# Tuning a minibinder against a bacterial peroxiredoxin

The starting design was a helical minibinder of 91 residues, set against a bacterial thioredoxin-dependent peroxiredoxin, an enzyme that reduces peroxides.

Target sequence: MLKEGERAPDFKLKSQDGSVVQLSNLLTSGFVVLYFYPKDDTPGCKKQACSFRDLSQEFRAEGAEIIGISVDDVASHKQFHEKYGLNFTLLADPDKKVTEMYGVKSTLGMAKRVTFVIDQGGIIKKIYPDVDVAVHAQEVLSFIKSLKKK

Starting design: MREMFRDIARFIKHDGLQALFDLEPNEPVEVVRRLARENREVRRLMDEMFDATRRGDKDAHNEAVDRFLEYANRPEVLEQAERILREYRRR

All structures and changes in binding described here were computed, and none was checked by experiment.

The binder docked mainly through helix 1. Its E3 and D7 lay against target T107, R10 paired with target D130, and F11 rested on target P38, L108 and M110. Binder H14 and D15 met the target around G44, where a loop enters a helix. Beyond helix 1, binder L20, L23 and P28 added nonpolar contacts.

Each variant was built on and compared with the working design, the best so far. Below, residues are the binder's unless marked as the target's.

## Variant 1

D7Q, I8E, F11Y and D15F all fell in helix 1. D7 had hydrogen-bonded to target T107, I8 had grazed target L108, F11 had covered the nonpolar patch, and D15 had formed a salt bridge with target R113. The set was predicted to be strongly deleterious, and no reliable pose emerged. Phenylalanine cannot supply aspartate's charge or hydrogen bonds, which probably contributed.

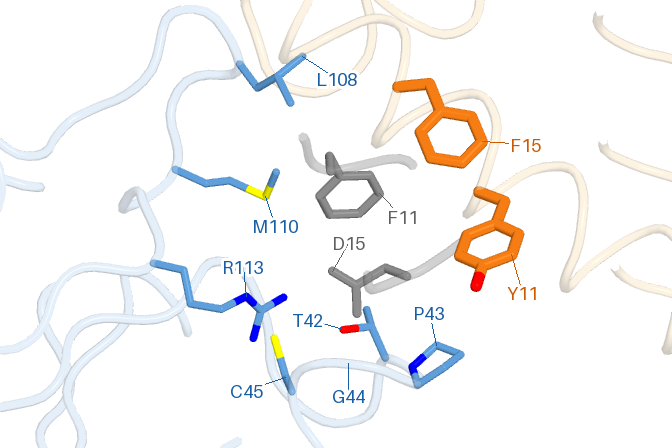
D15F and F11Y overlaid on the earlier pose near target T42, M110 and R113, with old side chains gray, new ones orange and target residues blue. Dashes in these pictures mark polar contacts in a single prediction; the discussion ignores those that don't recur across predictions.

## Variant 2

R10E, F11L and D15A replaced the residues paired with target D130 and R113, along with the ring on target P38. Predicted affinity was much lower, and the binder could not be placed with confidence. Losing both salt bridges while shrinking a nonpolar contact was the likely cause.

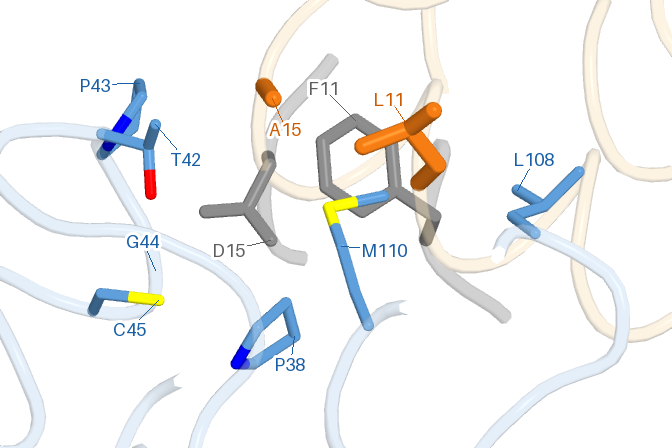
D15A and F11L beside target P38, T42 and M110.

## Variant 3

H14E, D15N and H61L came next. H14 had hydrogen-bonded to the backbone of target G44 and V131, D15 to that of target G44 and C45, and H61 had no lasting contact. The modelled interface deteriorated sharply, leaving no dependable pose. Asparagine keeps aspartate's shape but loses a charge that may suit both target R113 and the exposed NH groups at a helix start.

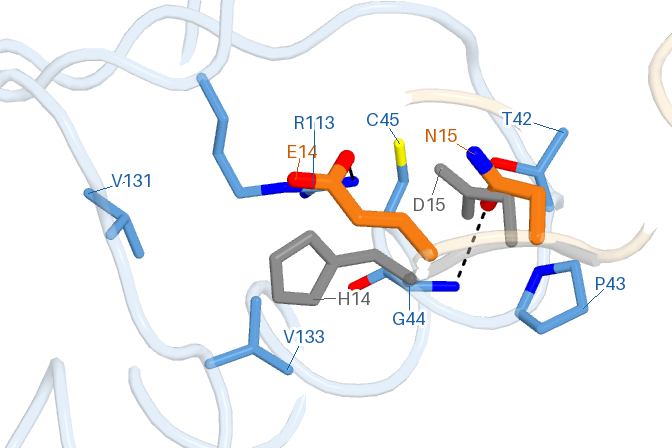
D15N and H14E near target G44, C45 and R113.

## Variant 4

F11V and H14Q altered helix 1 contacts with target P38 and V131. A19Y enlarged a residue skimming target T42 and P43, and L23Y one lying on target K39 and M110. Together they were predicted to be very harmful. With no trustworthy pose, lost packing from valine and crowding by the tyrosines remained only possibilities.

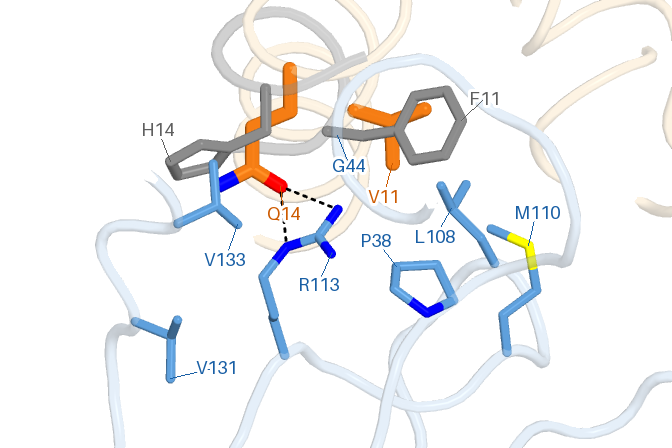
H14Q and F11V near target P38, M110 and V131.

## Variant 5

E3Y and M4Y changed residues that rested on and brushed target T107, respectively, while A19N changed one at the edge of target T42 and P43. Predicted affinity fell steeply. The binder shifted, with Y4 now against target T107 and Y3 hardly reaching it, suggesting that the paired rings fitted the original arrangement poorly.

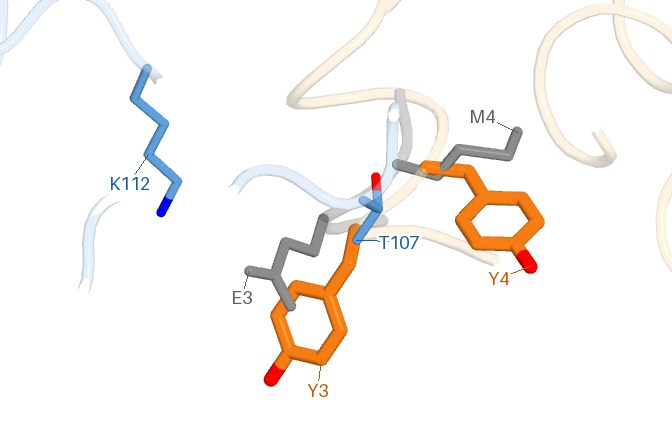
E3Y and M4Y beside target T107 and K112.

## Variant 6

E3R and R10E reversed the charges beside target T107 and D130. L20A and L23A trimmed leucines on target L108 and on target K39 and M110. The combination was predicted to be deleterious. R3 still lay on target T107, but E10 put a negative charge near target D130, and the alanines lost most of the leucines' contacts. Small gains elsewhere apparently could not offset the repulsion and lost packing.

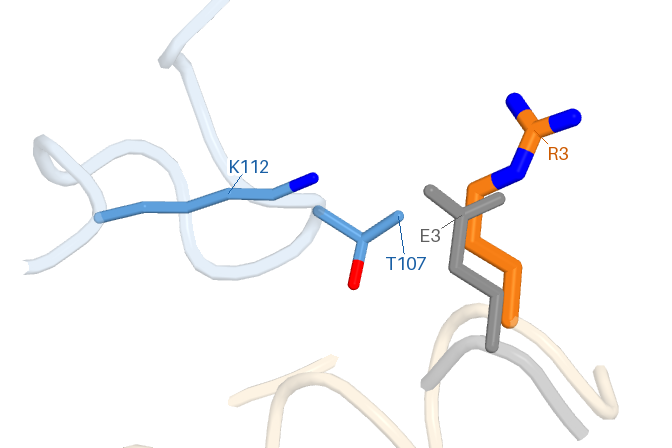
E3R beside target T107 and K112.

## Variant 7

M4H and D7W changed neighbours of target T107, while H14Y and D15Q changed the pair bonded to target G44. The modelled interface deteriorated severely, and no convincing pose was found. Bulky rings at polar sites and the loss of D15's charge could each have mattered.

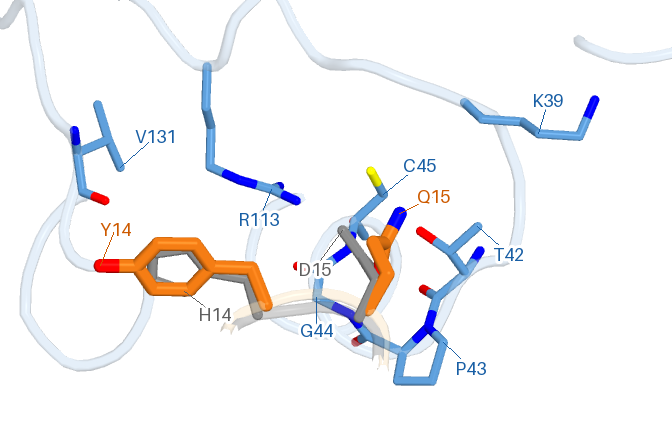
H14Y and D15Q overlaid on the earlier pose near target G44, R113 and V131.

## Variant 8

M4N, D7T, H14L and P28T replaced residues contacting target T107 (M4 faintly, D7 closely), V131 (H14) and L108 (P28). Predicted affinity was far lower, with the docking unresolved. Leucine's side chain cannot hydrogen-bond, and threonine may be too short to replace D7.

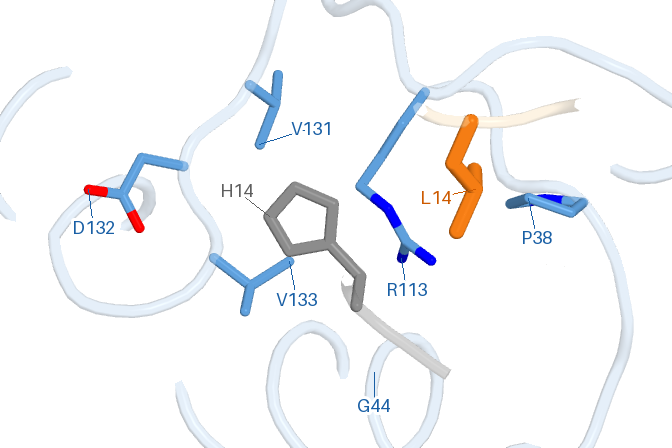
H14L overlaid on the earlier pose near target G44, R113 and V131.

## Variant 9

R6E changed a residue with no steady contact, H14Q the partner of target G44 and V131, and P28Q a proline on target L108. These mutations were predicted to be highly deleterious and gave no reliable pose. Glutamine is polar, so if position 14 was responsible, polarity alone was not enough there.

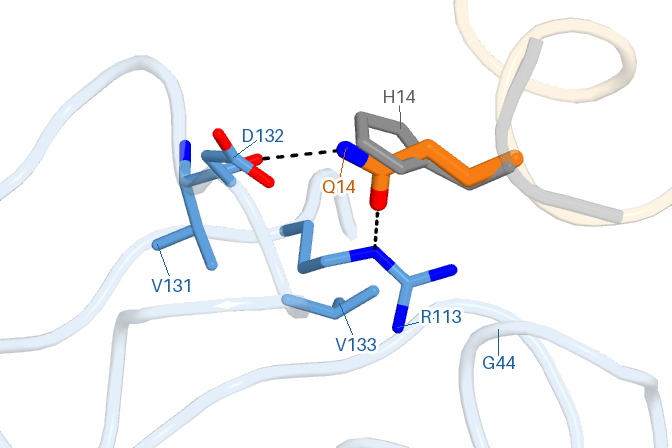
H14Q near target G44, R113 and V131.

## Variant 10

M4A and N26Q altered light contacts with target T107 and L108, while F11L and L23Q altered two residues sharing target M110. The variant was predicted to be very harmful. L11 kept all of phenylalanine's partners, Q23 lost target K39, and D7, I8 and Q26 settled against target L108. The contacts did not explain so large a loss, though leucine may have covered the patch less fully.

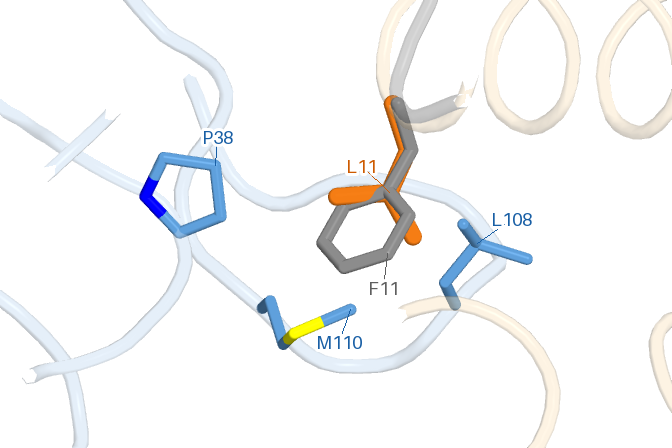
F11L against target P38, L108 and M110.

## Variant 11

R10S, H14T and D15A shortened the partners of target D130, V131 and R113, respectively. Predicted affinity dropped greatly. S10 lost contact, A15 merely leaned on target T42, and T14 kept its backbone bond to target G44 while trading target V131 for R113. That new hydrogen bond seemingly could not replace the dismantled polar network.

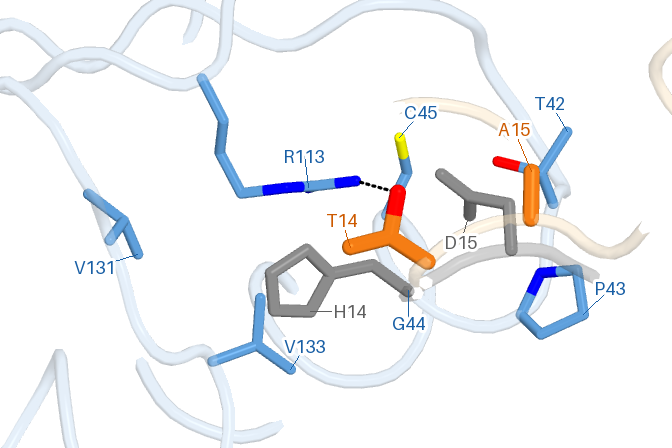
H14T and D15A near target T42, G44 and R113.

## Variant 12

F11A and L23R replaced the nonpolar pair on target M110, and N26D a residue just reaching target L108. The modelled interface deteriorated drastically, and the binder's position became uncertain. Alanine probably left the patch uncovered, and arginine may have been repelled by target K39.

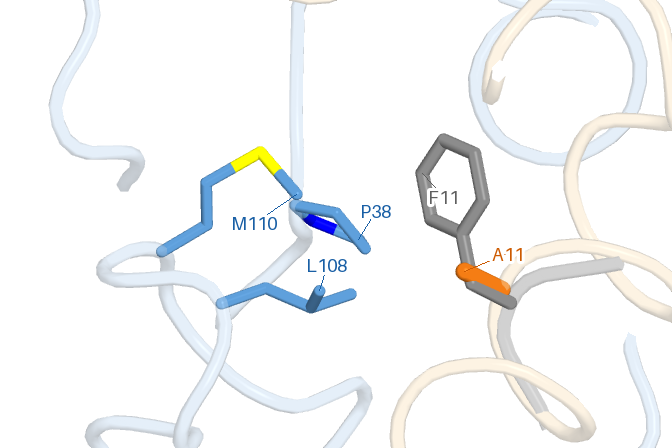
F11A overlaid on the earlier pose near target P38, L108 and M110.

## Variant 13

E3K and D7E changed residues on target T107, I8T one grazing target L108, and R10K the partner of target D130. The set was predicted to be neutral and was not carried forward. E7 preserved the hydrogen bonds to target T107 and added a salt bridge to target K112. K10 touched target D130 without a salt bridge, while F11 and P28 slipped off target L108. Gains and losses appeared to cancel.

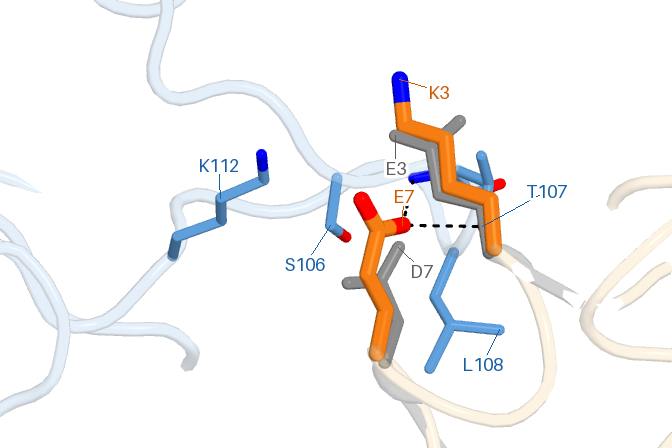
D7E and E3K beside target S106, T107 and K112.

## Variant 14

M4W, I8F and L23W placed aromatics where the old residues had brushed target T107, brushed target L108, and rested on target K39 and M110. Predicted affinity was much lower. All three rings made contact, but F11 lost target L108, which W4 and F8 now touched. The extra bulk may have disturbed a better fit.

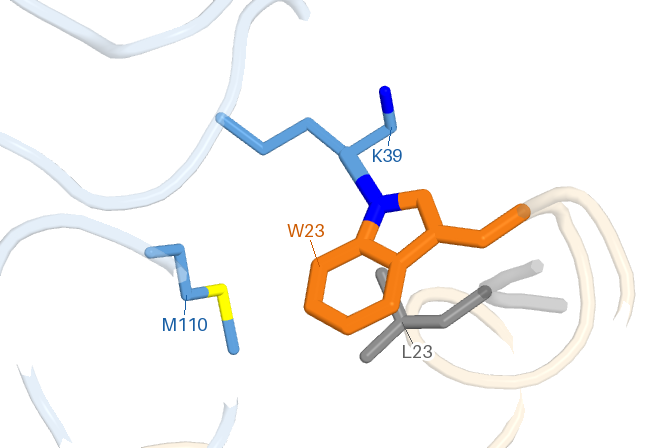
L23W against target K39 and M110.

## Variant 15

F21L in helix 2, N62R in helix 5 and R90A in helix 6 changed residues without steady target contacts. The trio was predicted to be beneficial and became the working design. The new side chains also stayed clear of the target. However, K13 gained a salt bridge with target D130, H14 packed against target D132 and V133, and K58 no longer sat near the like-charged target K47. The effect was presumably indirect, and no single mutation could be credited.

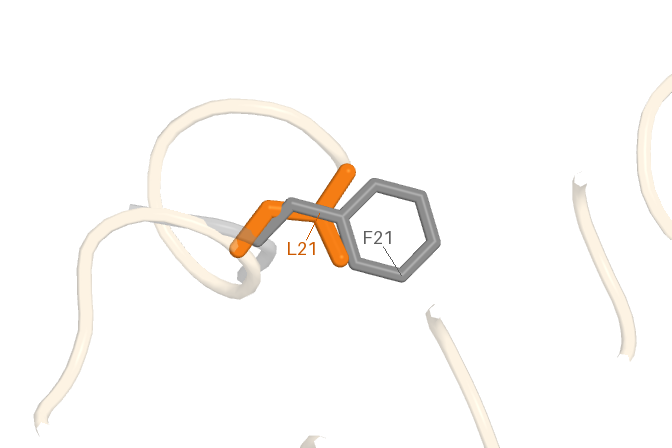
F21L, with no target residue close enough to be drawn.

## Variant 16

E3L, H14L, P28Q and K58R were added to the new working design. There, E3 had paired with target K112, H14 had nestled against target R113 and V131 to V133, P28 had touched target L108, and K58 had been free. They were predicted to be severely harmful, and no credible pose remained. As in variant 8, leucine probably suited the polar site at position 14 poorly.

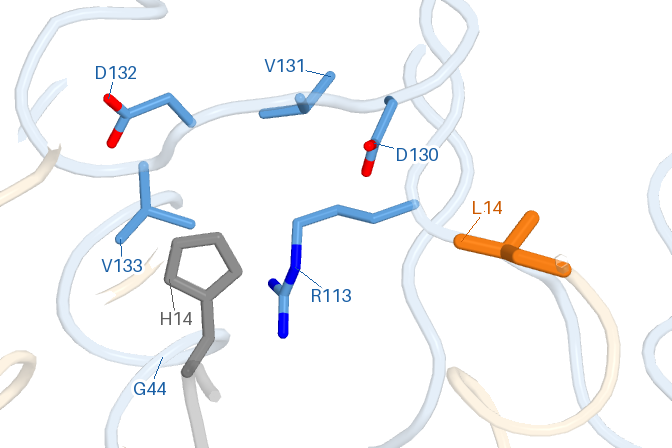
H14L overlaid on the earlier pose near target R113, V131 and V133.

## Variant 17

D15L replaced the acid bonded to target T42, G44, C45 and R113. L23H replaced the leucine on target K39 and M110, and K58R a lysine making no steady contact. The modelled interface deteriorated greatly, with no settled docking. Like every earlier substitution at position 15, this one removed the carboxylate, making that a likely contributor.

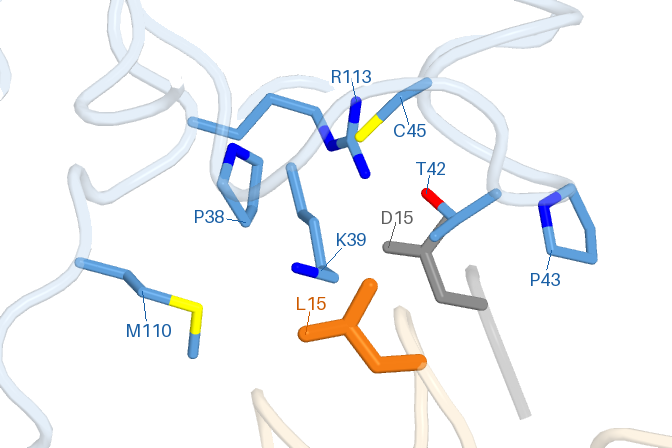
D15L near target T42, C45 and R113.

## Variant 18

H14N changed the residue bonded to target G44 and V131. It came with V32A and K58H, at positions without steady contacts, and H61Y, where histidine had skimmed target D132. Predicted affinity was higher, and all four were kept.

N14 retained both hydrogen bonds and added one to the backbone of target V133. R10 and K13 gained bonds to the backbone of target P129 and D130, respectively, though D15 lost its bond to target C45. A32 and Y61 made no steady contact, and H58 only grazed target D132. Asparagine's short amide may match this backbone better than the longer glutamine, but no variant isolated it.

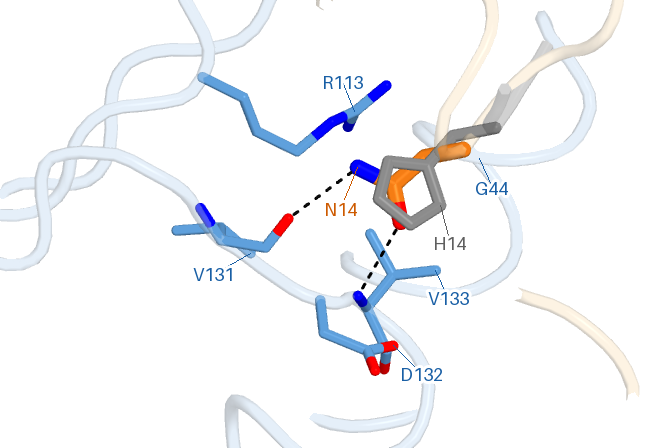
H14N among target G44, R113, V131 and V133.

## The final design

Variant 18 was the best design overall, with a confidently modelled interface and higher predicted affinity than the start. It carried H14N, F21L, V32A, K58H, H61Y, N62R and R90A.

Final design: MREMFRDIARFIKNDGLQALLDLEPNEPVEVARRLARENREVRRLMDEMFDATRRGDHDAYREAVDRFLEYANRPEVLEQAERILREYRAR

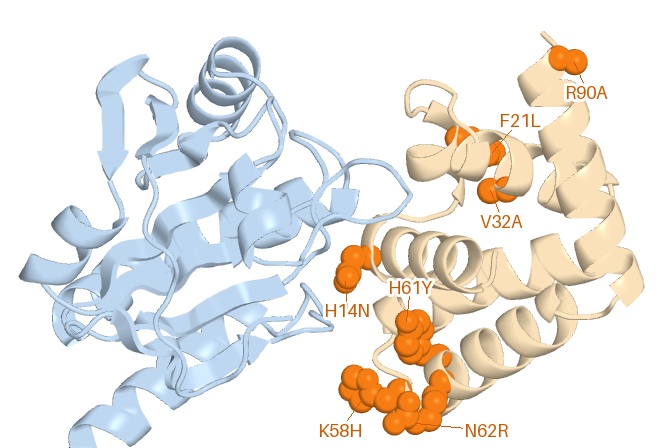
The final complex, with the target pale blue, the binder pale orange and side chains differing from the start as orange spheres.

## What this target wants

Because mutations always came in groups, preferences at single positions are inferences. The predictions favor a polar anchor at the end of helix 1: aspartate at 15 for target T42, G44 and R113, and asparagine or histidine at 14 for the backbone around target V131. They also favor an acid at 7 for target T107, and positive side chains at 10 and 13 near target D130.

For the nonpolar patch of target P38, L108 and M110, they favor phenylalanine at 11, supported by leucines at 20 and 23 and proline at 28. They argue against removing the charge at 15, shrinking F11, placing an acid at 10, or crowding target T107 and L108 with aromatics. Positions outside the interface also merit testing, since changes there alone raised predicted affinity.